Side-chain replacements in a minibinder against a ketoacyl synthase domain

The surface covered by the binder was a largely hydrophobic stretch of helices and adjoining loops on a beta-ketoacyl synthase N-terminal domain-containing protein from Pseudoalteromonas. The 88-residue minibinder lay across it with five strands and two helices. All structures and binding effects here were model predictions, and experiments might show otherwise.

Target sequence: MTLNVLNYAIVDEPRDKTNKQLRQELKHDFAINGRRLDNFTLTAMKAVAKIAPSLNSENRYALFSAAQYFSLELLQSLLLDLAQNTPLKPLDFVATVGNAANYYLAKQFNLAATNLFLGCTDNKLSKTLLVAELDLSEQNSDAAIIVIWQESEKTRRCYALLVELAPQQATDVNANELIAQLDAGAKTPFVVN

Starting binder sequence: MLELQKDANNLEVVSSSKRPATYKGKESRLLELTLRNKKTGEEYRLIADFIIGEGVITYLKNDKGEILESYFVPESMLESKVIEEILR

Predicted starting complex, target first:
Amino acid sequence: MTLNVLNYAIVDEPRDKTNKQLRQELKHDFAINGRRLDNFTLTAMKAVAKIAPSLNSENRYALFSAAQYFSLELLQSLLLDLAQNTPLKPLDFVATVGNAANYYLAKQFNLAATNLFLGCTDNKLSKTLLVAELDLSEQNSDAAIIVIWQESEKTRRCYALLVELAPQQATDVNANELIAQLDAGAKTPFVVN
Amino acid sequence: MLELQKDANNLEVVSSSKRPATYKGKESRLLELTLRNKKTGEEYRLIADFIIGEGVITYLKNDKGEILESYFVPESMLESKVIEEILR
Repeated sequence: MTLNVLNYAIVDEPRDKTNKQLRQELKHDFAINGRRLDNFTLTAMKAVAKIAPSLNSENRYALFSAAQYFSLELLQSLLLDLAQNTPLKPLDFVATVGNAANYYLAKQFNLAATNLFLGCTDNKLSKTLLVAELDLSEQNSDAAIIVIWQESEKTRRCYALLVELAPQQATDVNANELIAQLDAGAKTPFVVN
Repeated sequence: MLELQKDANNLEVVSSSKRPATYKGKESRLLELTLRNKKTGEEYRLIADFIIGEGVITYLKNDKGEILESYFVPESMLESKVIEEILR
């Protein structure tokens, strides 16, 4: 079970960076309209936008994604409204559904094949790689984008990877070391297992 | 789940509640939200169970009772004001 990583990008944003700043960067650098999107989605938009030049318009792309949590800001707003019995707007609820970011990413980048948010699971990177490999082996898509959020109290980080099924079994990077190798500037292409 | 995003304007809140509860013997506060798609009649339940001393488990169910998504947020990642209102 191996994937060939063809390209990737890392976005590392301080948590106090505003939606307005992220939207302005998306518009200026990528001509992307991020109106009314939250920072969780905007960060992923930016990450995918950086690898979008590597996409082939004739390919069908799947999207697989995972996070420890979805947007903590949106979740806490929802919890506060529920706790205070404040009338909830259905649109605010929809924004807190974990695949909301995937919906906007798929729409923006024409990712028309399998679309799955794996949620907050242990070993989320390994499970996301496995699901992508299985989906690609079923020939449901030509390639896939993998999006991984890593949020902390201080930063919002997002990785976007362009992957395809590996033609050979040789492994350059173990899955448990993948994030560290991306942070270190690993050169593409490489095979992960 | 993508249909939920496409049909967001057709959703309406049916009910919401907060009540004391327990989770595996631990004191909790159970928050629930039910929505309905006005066009299809499909319902969704968001359940958030805040377990005192641990954190909040959330899950989204469809009207067949299937869990569509679930996750856990440790109490340390929640703001004090949110916890205070949940416990009030």

Each variant was built on the best design so far, and its replacements were kept only if predicted binding improved.

The first variant, L11M+K18Q+T58F, changed strand positions where L11 had rested on target P90 and F93, K18 had hydrogen-bonded to the target A83 backbone, and T58 had grazed target L75. In predicted binding it was superior to the start, and it was kept. Q18 preserved the hydrogen bond, M11 held only P90, and F58 reached target L75 and L79. The ring may have filled a hydrophobic gap, although its contribution was not isolated.

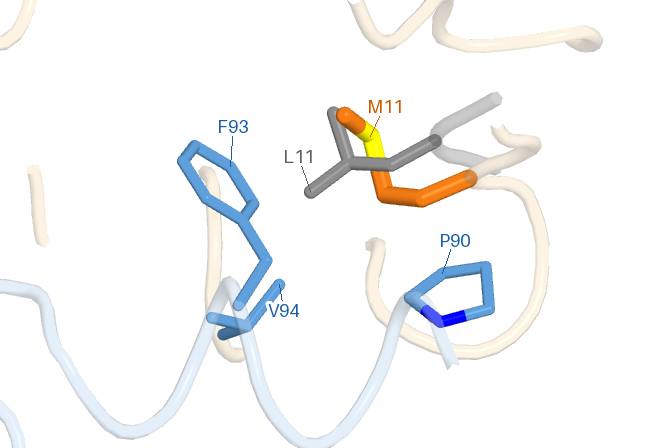
L11M is shown with the old side chain in gray, the new one in orange and target P90, F93 and V94 in blue. Dashes in these pictures mark polar contacts in a single prediction; the description keeps to bonds found in a majority of the models.

In A8I+P74E+E85R, A8 had touched target V94, P74 target Y69, and E85 target L80 and Q84, hydrogen-bonding to the latter. The computed effect on binding was strongly unfavorable. No reliable complex emerged, so crowding at position 8 and loss of proline's rigidity remained conjectures.

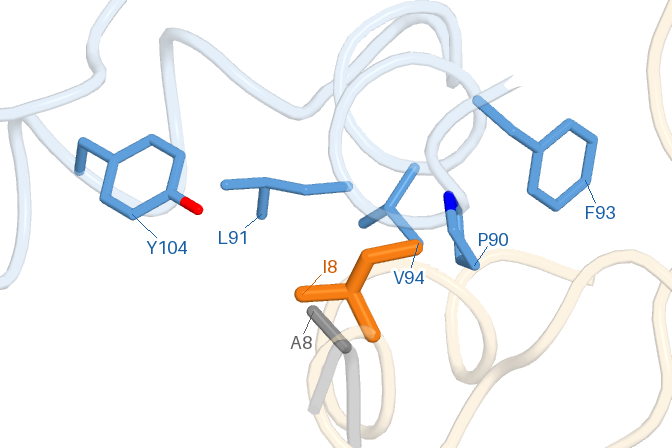
A8I is overlaid on the earlier pose, near target P90, L91 and V94.

L4M+A8V altered the first helix, where L4 had met target V97 and A8 target V94. Relative to the best design so far, modelled association hardly changed, and the pair was dropped. M4 added target V94, and V8 added target P90 and L91, suggesting that extra hydrophobic contact here was worth little.

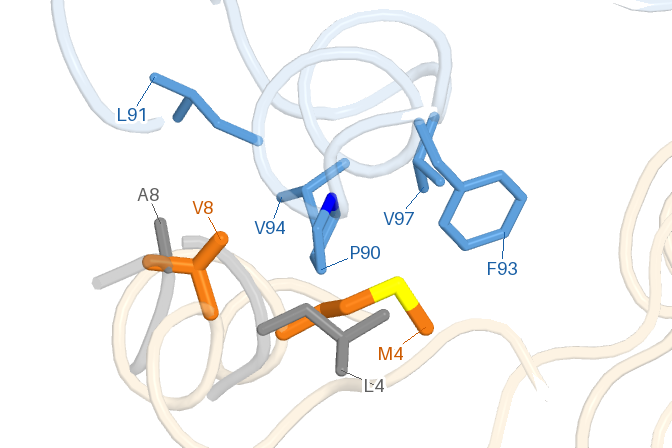
L4M and A8V appear beside target P90, L91, V94 and V97.

L31A+Y71E replaced two strand residues: L31 had lain against target L82 and A83, while Y71 had touched target L75 and hydrogen-bonded to the target T96 backbone. The pair was predicted to weaken binding greatly. The binder could not be placed with confidence, but trimming a leucine and putting a charge against hydrophobic surface were both plausible causes.

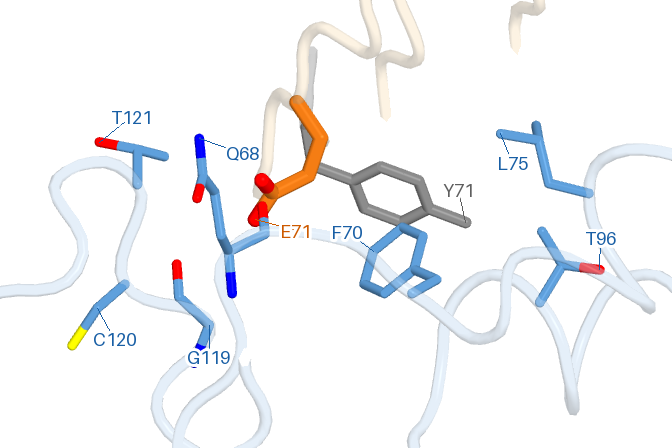
Y71E is shown with target F70, L75, T96 and C120.

L33A+F58Y changed strand residues that had contacted target L82, L88 and F93 (L33) and target L75 and L79 (F58). In binding, this variant was expected to be on par with the best design so far, and it was not kept. A33 only brushed its neighbors, while Y58 retained L75 and hydrogen-bonded to target T96, so a loss and a gain may have cancelled.

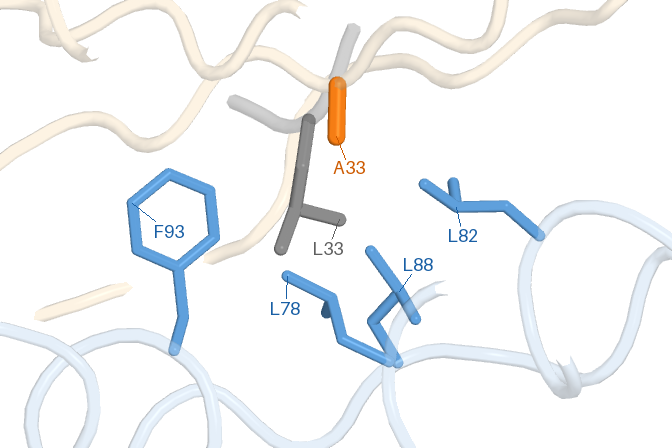
L33A is shown among target L78, L82, L88 and F93.

In L2V+Y71F+V82Y, L2 had touched target Y103, Y71 target L75 and the T96 backbone, and V82, in the second helix, target Q76 and L79. The predicted effect on binding was favorable, and all three were carried forward. F71 settled among target Y69, F70, L75 and C120, Y82 covered target Q76, S77 and L80, and V2 made little contact. Better aromatic packing was a likely explanation.

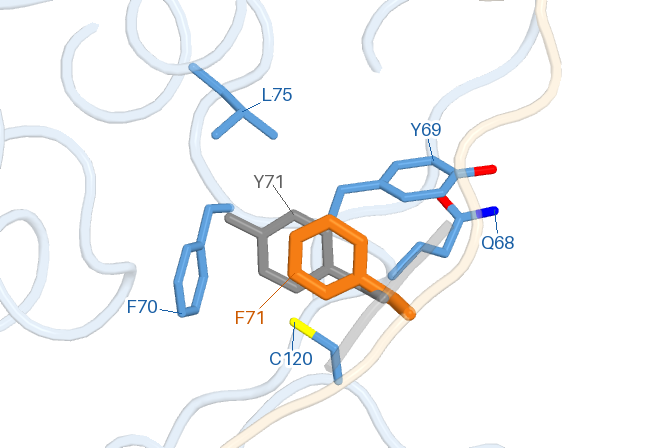
Y71F appears near target Y69, F70, L75 and C120, with the old binder overlaid on the new pose.

T22E+E42K+Y59R involved strand residues with no persistent target contact. Relative to the best design so far, it sharply weakened the computed association. The new side chains also stayed off the target, although binder E69 lost its hydrogen bond to the target C120 backbone. Direct contacts did not explain the result; the binder's own sheet may have been disturbed.

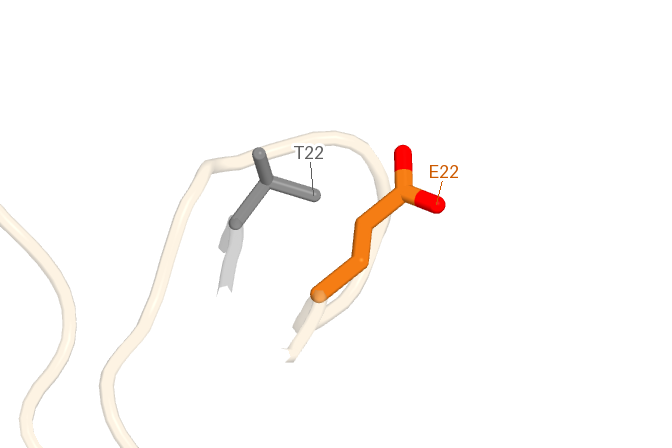
T22E is shown with no target residue close enough to draw.

M1S+M77V replaced M1, which had skimmed target V97, and the loop residue M77, which had lain among target Y69, L72, E151, S152 and E153. It was predicted to weaken binding severely. The S1 backbone hydrogen-bonded to target N99, but V77 reached only Y69 and L72, probably being too short to span the site.

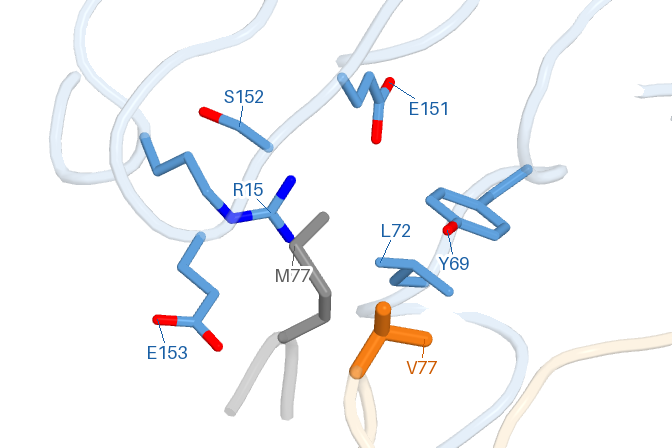
M77V is shown with target Y69, L72 and E151 to E153.

In D63S+F71Y+Y82L, D63 had sat in a loop off the interface, F71 against target Y69, F70, L75 and C120, and Y82 against target Q76, S77 and L80. In modelled binding, the variant was far inferior to the best design so far. Y71 retained only F70 and C120, and L82 exchanged target S77 for L79. The added hydroxyl or the lost ring could have loosened the fit.

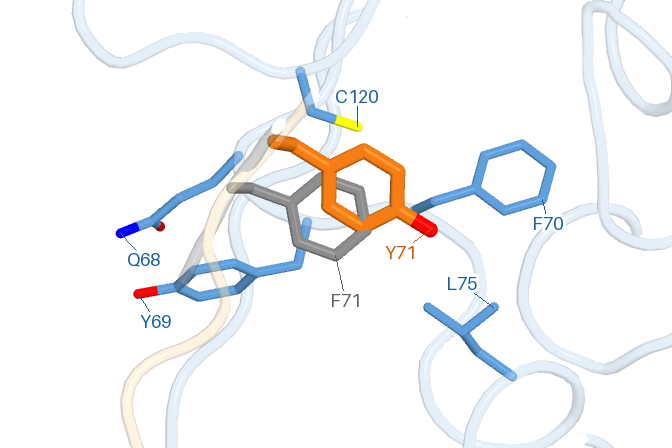
F71Y appears beside target Y69, F70, L75 and C120.

Before Q5I+E69Q+M77F, Q5 had touched target V94, E69 had met target F70, G119 and C120, and M77 had spanned from target Y69 and L72 to the E151–E153 segment. The predicted effect on binding was very unfavorable. I5 gained broad contact, including target A100 and Y103, but Q69 moved its hydrogen bonding to the target T96 and G98 backbones, and F77 lost the segment. Gains along the first helix apparently could not offset these changes.

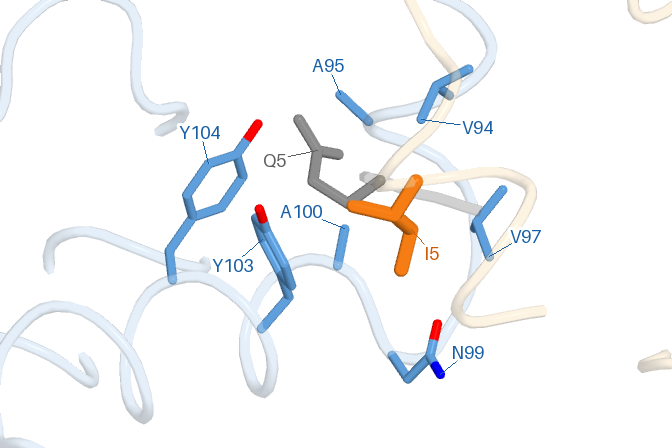
Q5I is shown with target V94, V97, N99, A100 and Y103.

L46P+F72I changed strand residues that had leaned on target F93 and grazed target Y69, respectively. Relative to the best design so far, it greatly weakened the modelled association. Both contacts persisted, but binder E69 lost its bond to target C120. Proline lacks a backbone amide hydrogen and may have distorted the sheet.

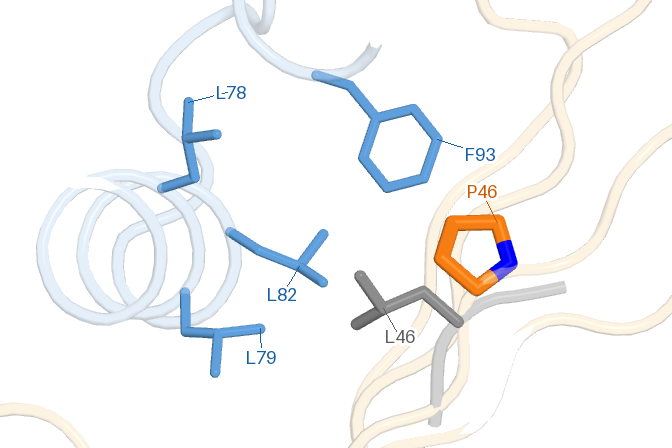
L46P is shown near target L78, L79, L82 and F93.

In E69H+L78P+I86L, E69 had hydrogen-bonded to the target C120 backbone, the binder's loop residue L78 had touched target Q76, and I86 had covered target L79, L80 and A83. The combination was computed to weaken binding drastically. With no dependable model of the complex, the loss could not be traced to any one replacement.

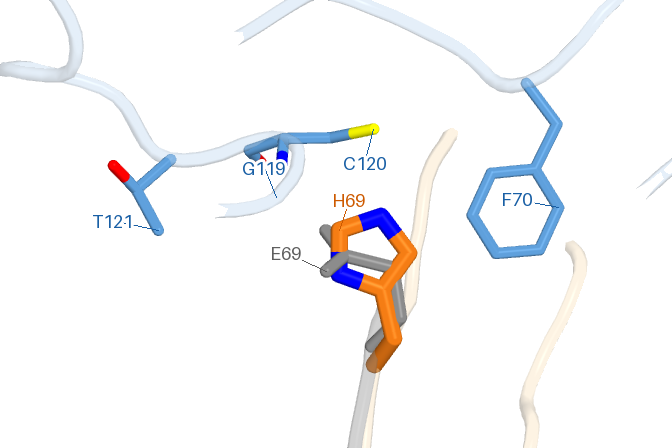
E69H is overlaid on the earlier pose, beside target F70, G119 and C120.

V2L+M11L+F71Y restored three starting residues. V2 had brushed target N99 and N115, M11 had brushed target P90 and V94, and F71 had nestled among target Y69, F70, L75 and C120. In predicted binding, the variant was much inferior to the best design so far. L2 made little contact, L11 met P90, and Y71 again lost Y69. This recurrence suggested a preference for phenylalanine, though F71Y was never tested alone.

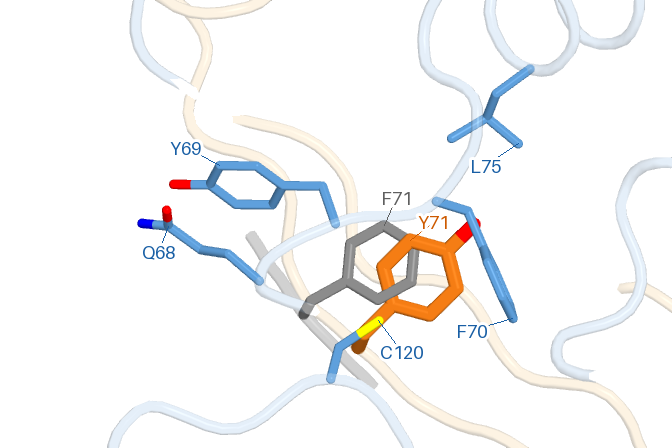
F71Y is shown among target Q68, Y69, F70, L75 and C120.

E12Q+E32G+E79R removed glutamates that had, respectively, grazed target P90, grazed target L82 and made a backbone hydrogen bond to target Q76. The expected effect on binding was strongly unfavorable. R79 kept that bond and added a salt bridge to target E73, yet binder E69 lost its packing against target F70 and G119. Glycine, a poor strand former, may have cost more than the bridge supplied.

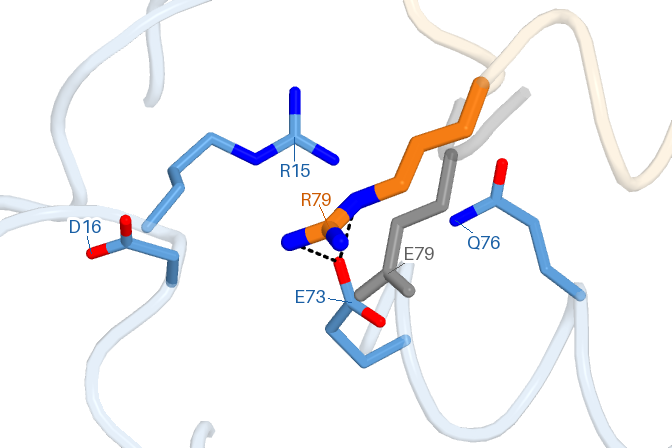
E79R appears with target R15, D16, E73 and Q76.

In M1L+L31V+L78T, M1 had skimmed target V97, L31 had pressed against target L82 and A83, and binder L78 had touched target Q76. Relative to the best design so far, predicted association was far weaker. No trustworthy placement was found. As in the variant carrying L31A, a shorter residue at position 31 may have failed to reach the target helix.

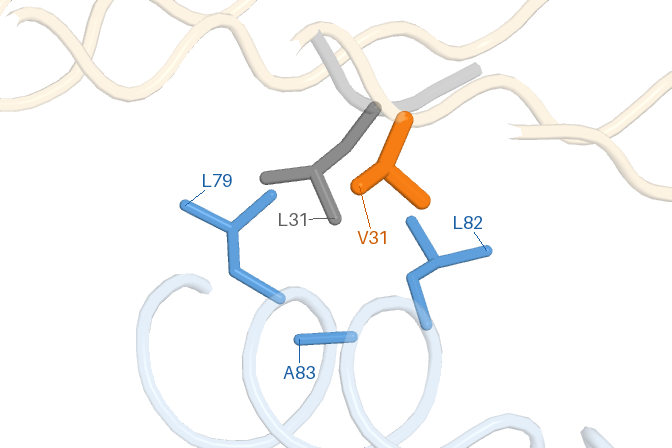
L31V is overlaid on the earlier pose, near target L79, L82 and A83.

E42K+I52V changed a strand residue and a loop residue, neither in lasting contact with the target. The pair was predicted to strengthen binding and was kept. Neither new side chain engaged the target, so the contacts left the gain unexplained. It did suggest that T22E or Y59R, rather than E42K, had caused the loss when those three were combined.

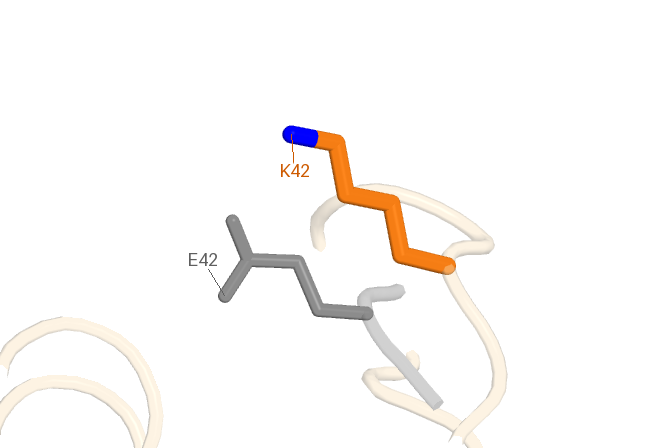
E42K is shown without target residues, none lying near enough.

A8V+M77D replaced A8, which had touched target V94, and M77, which had contacted target L72, E151, S152 and E153. In computed binding, the variant was far inferior to the best design so far. Its position on the target was uncertain. Since A8V had been tolerated alongside L4M, suspicion fell on the short, negative aspartate introduced beside target glutamates.

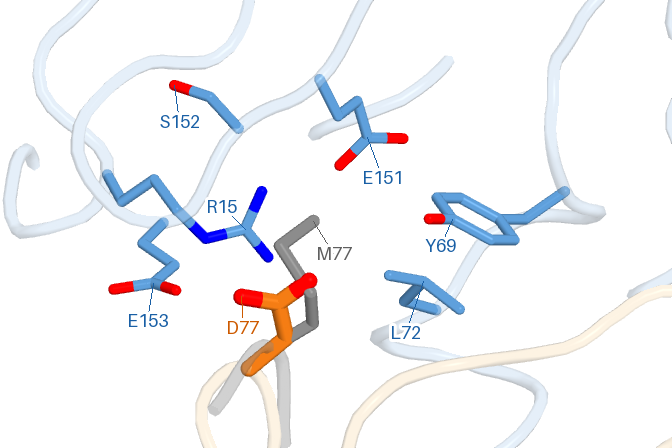
M77D is overlaid on the earlier pose, with target L72, E151, S152 and E153.

In Q18I+L78P, Q18 had rested on target A83 and binder L78 on target Q76. The predicted effect on binding was highly unfavorable. No reliable complex was obtained, as with the earlier variant containing L78P, so proline may have misshaped this loop, although Q18I could also have contributed.

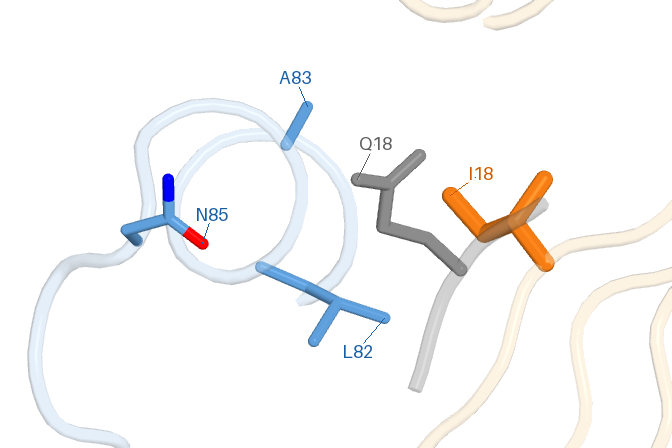
Q18I is shown beside target L82, A83 and N85.

The best design overall came from the E42K+I52V variant and carried L2V+L11M+K18Q+E42K+I52V+T58F+Y71F+V82Y. It was predicted to bind far better than the start, with a confidently modelled interface.

Final binder sequence: MVELQKDANNMEVVSSSQRPATYKGKESRLLELTLRNKKTGKEYRLIADFIVGEGVIFYLKNDKGEILESFFVPESMLESKYIEEILR

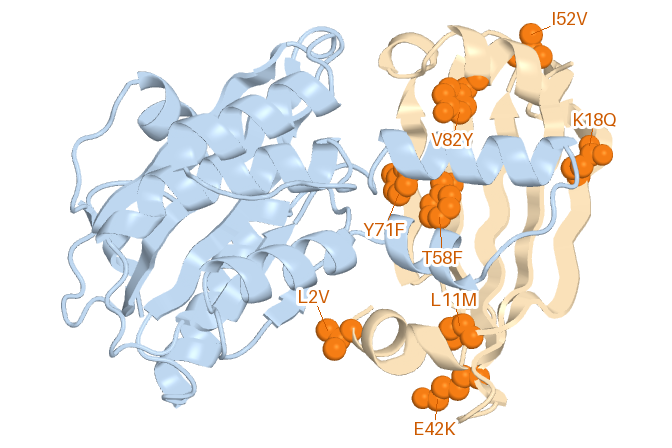
The whole final complex is shown with the target in pale blue, the binder in pale orange and side chains that differ from the start as orange spheres.

Taken together, the predictions favored a binder with an intact sheet and a hydrophobic face. Binder leucines 31, 33, 35, 46 and 60 covered the region around target L82 and F93, although alanine at 33 was tolerated alongside F58Y. Aromatic residues accompanied the gains at the interface: binder F58 and F71 against target F70 and L75, and binder Y82 against target Q76, S77 and L80. Beside them, the models favored glutamate at binder position 69, bonded to the target C120 backbone, and a long, flexible methionine at 77, reaching from target L72 to E153.

The predictions disfavored shortening binder L31, placing a charge or hydroxyl at 71, replacing M77 with valine, phenylalanine or aspartate, and introducing proline at 46 or 78 or glycine at 32. Added hydrophobic contact from the first helix brought no evident benefit. Because every variant combined replacements, each of these single-position preferences remained an inference.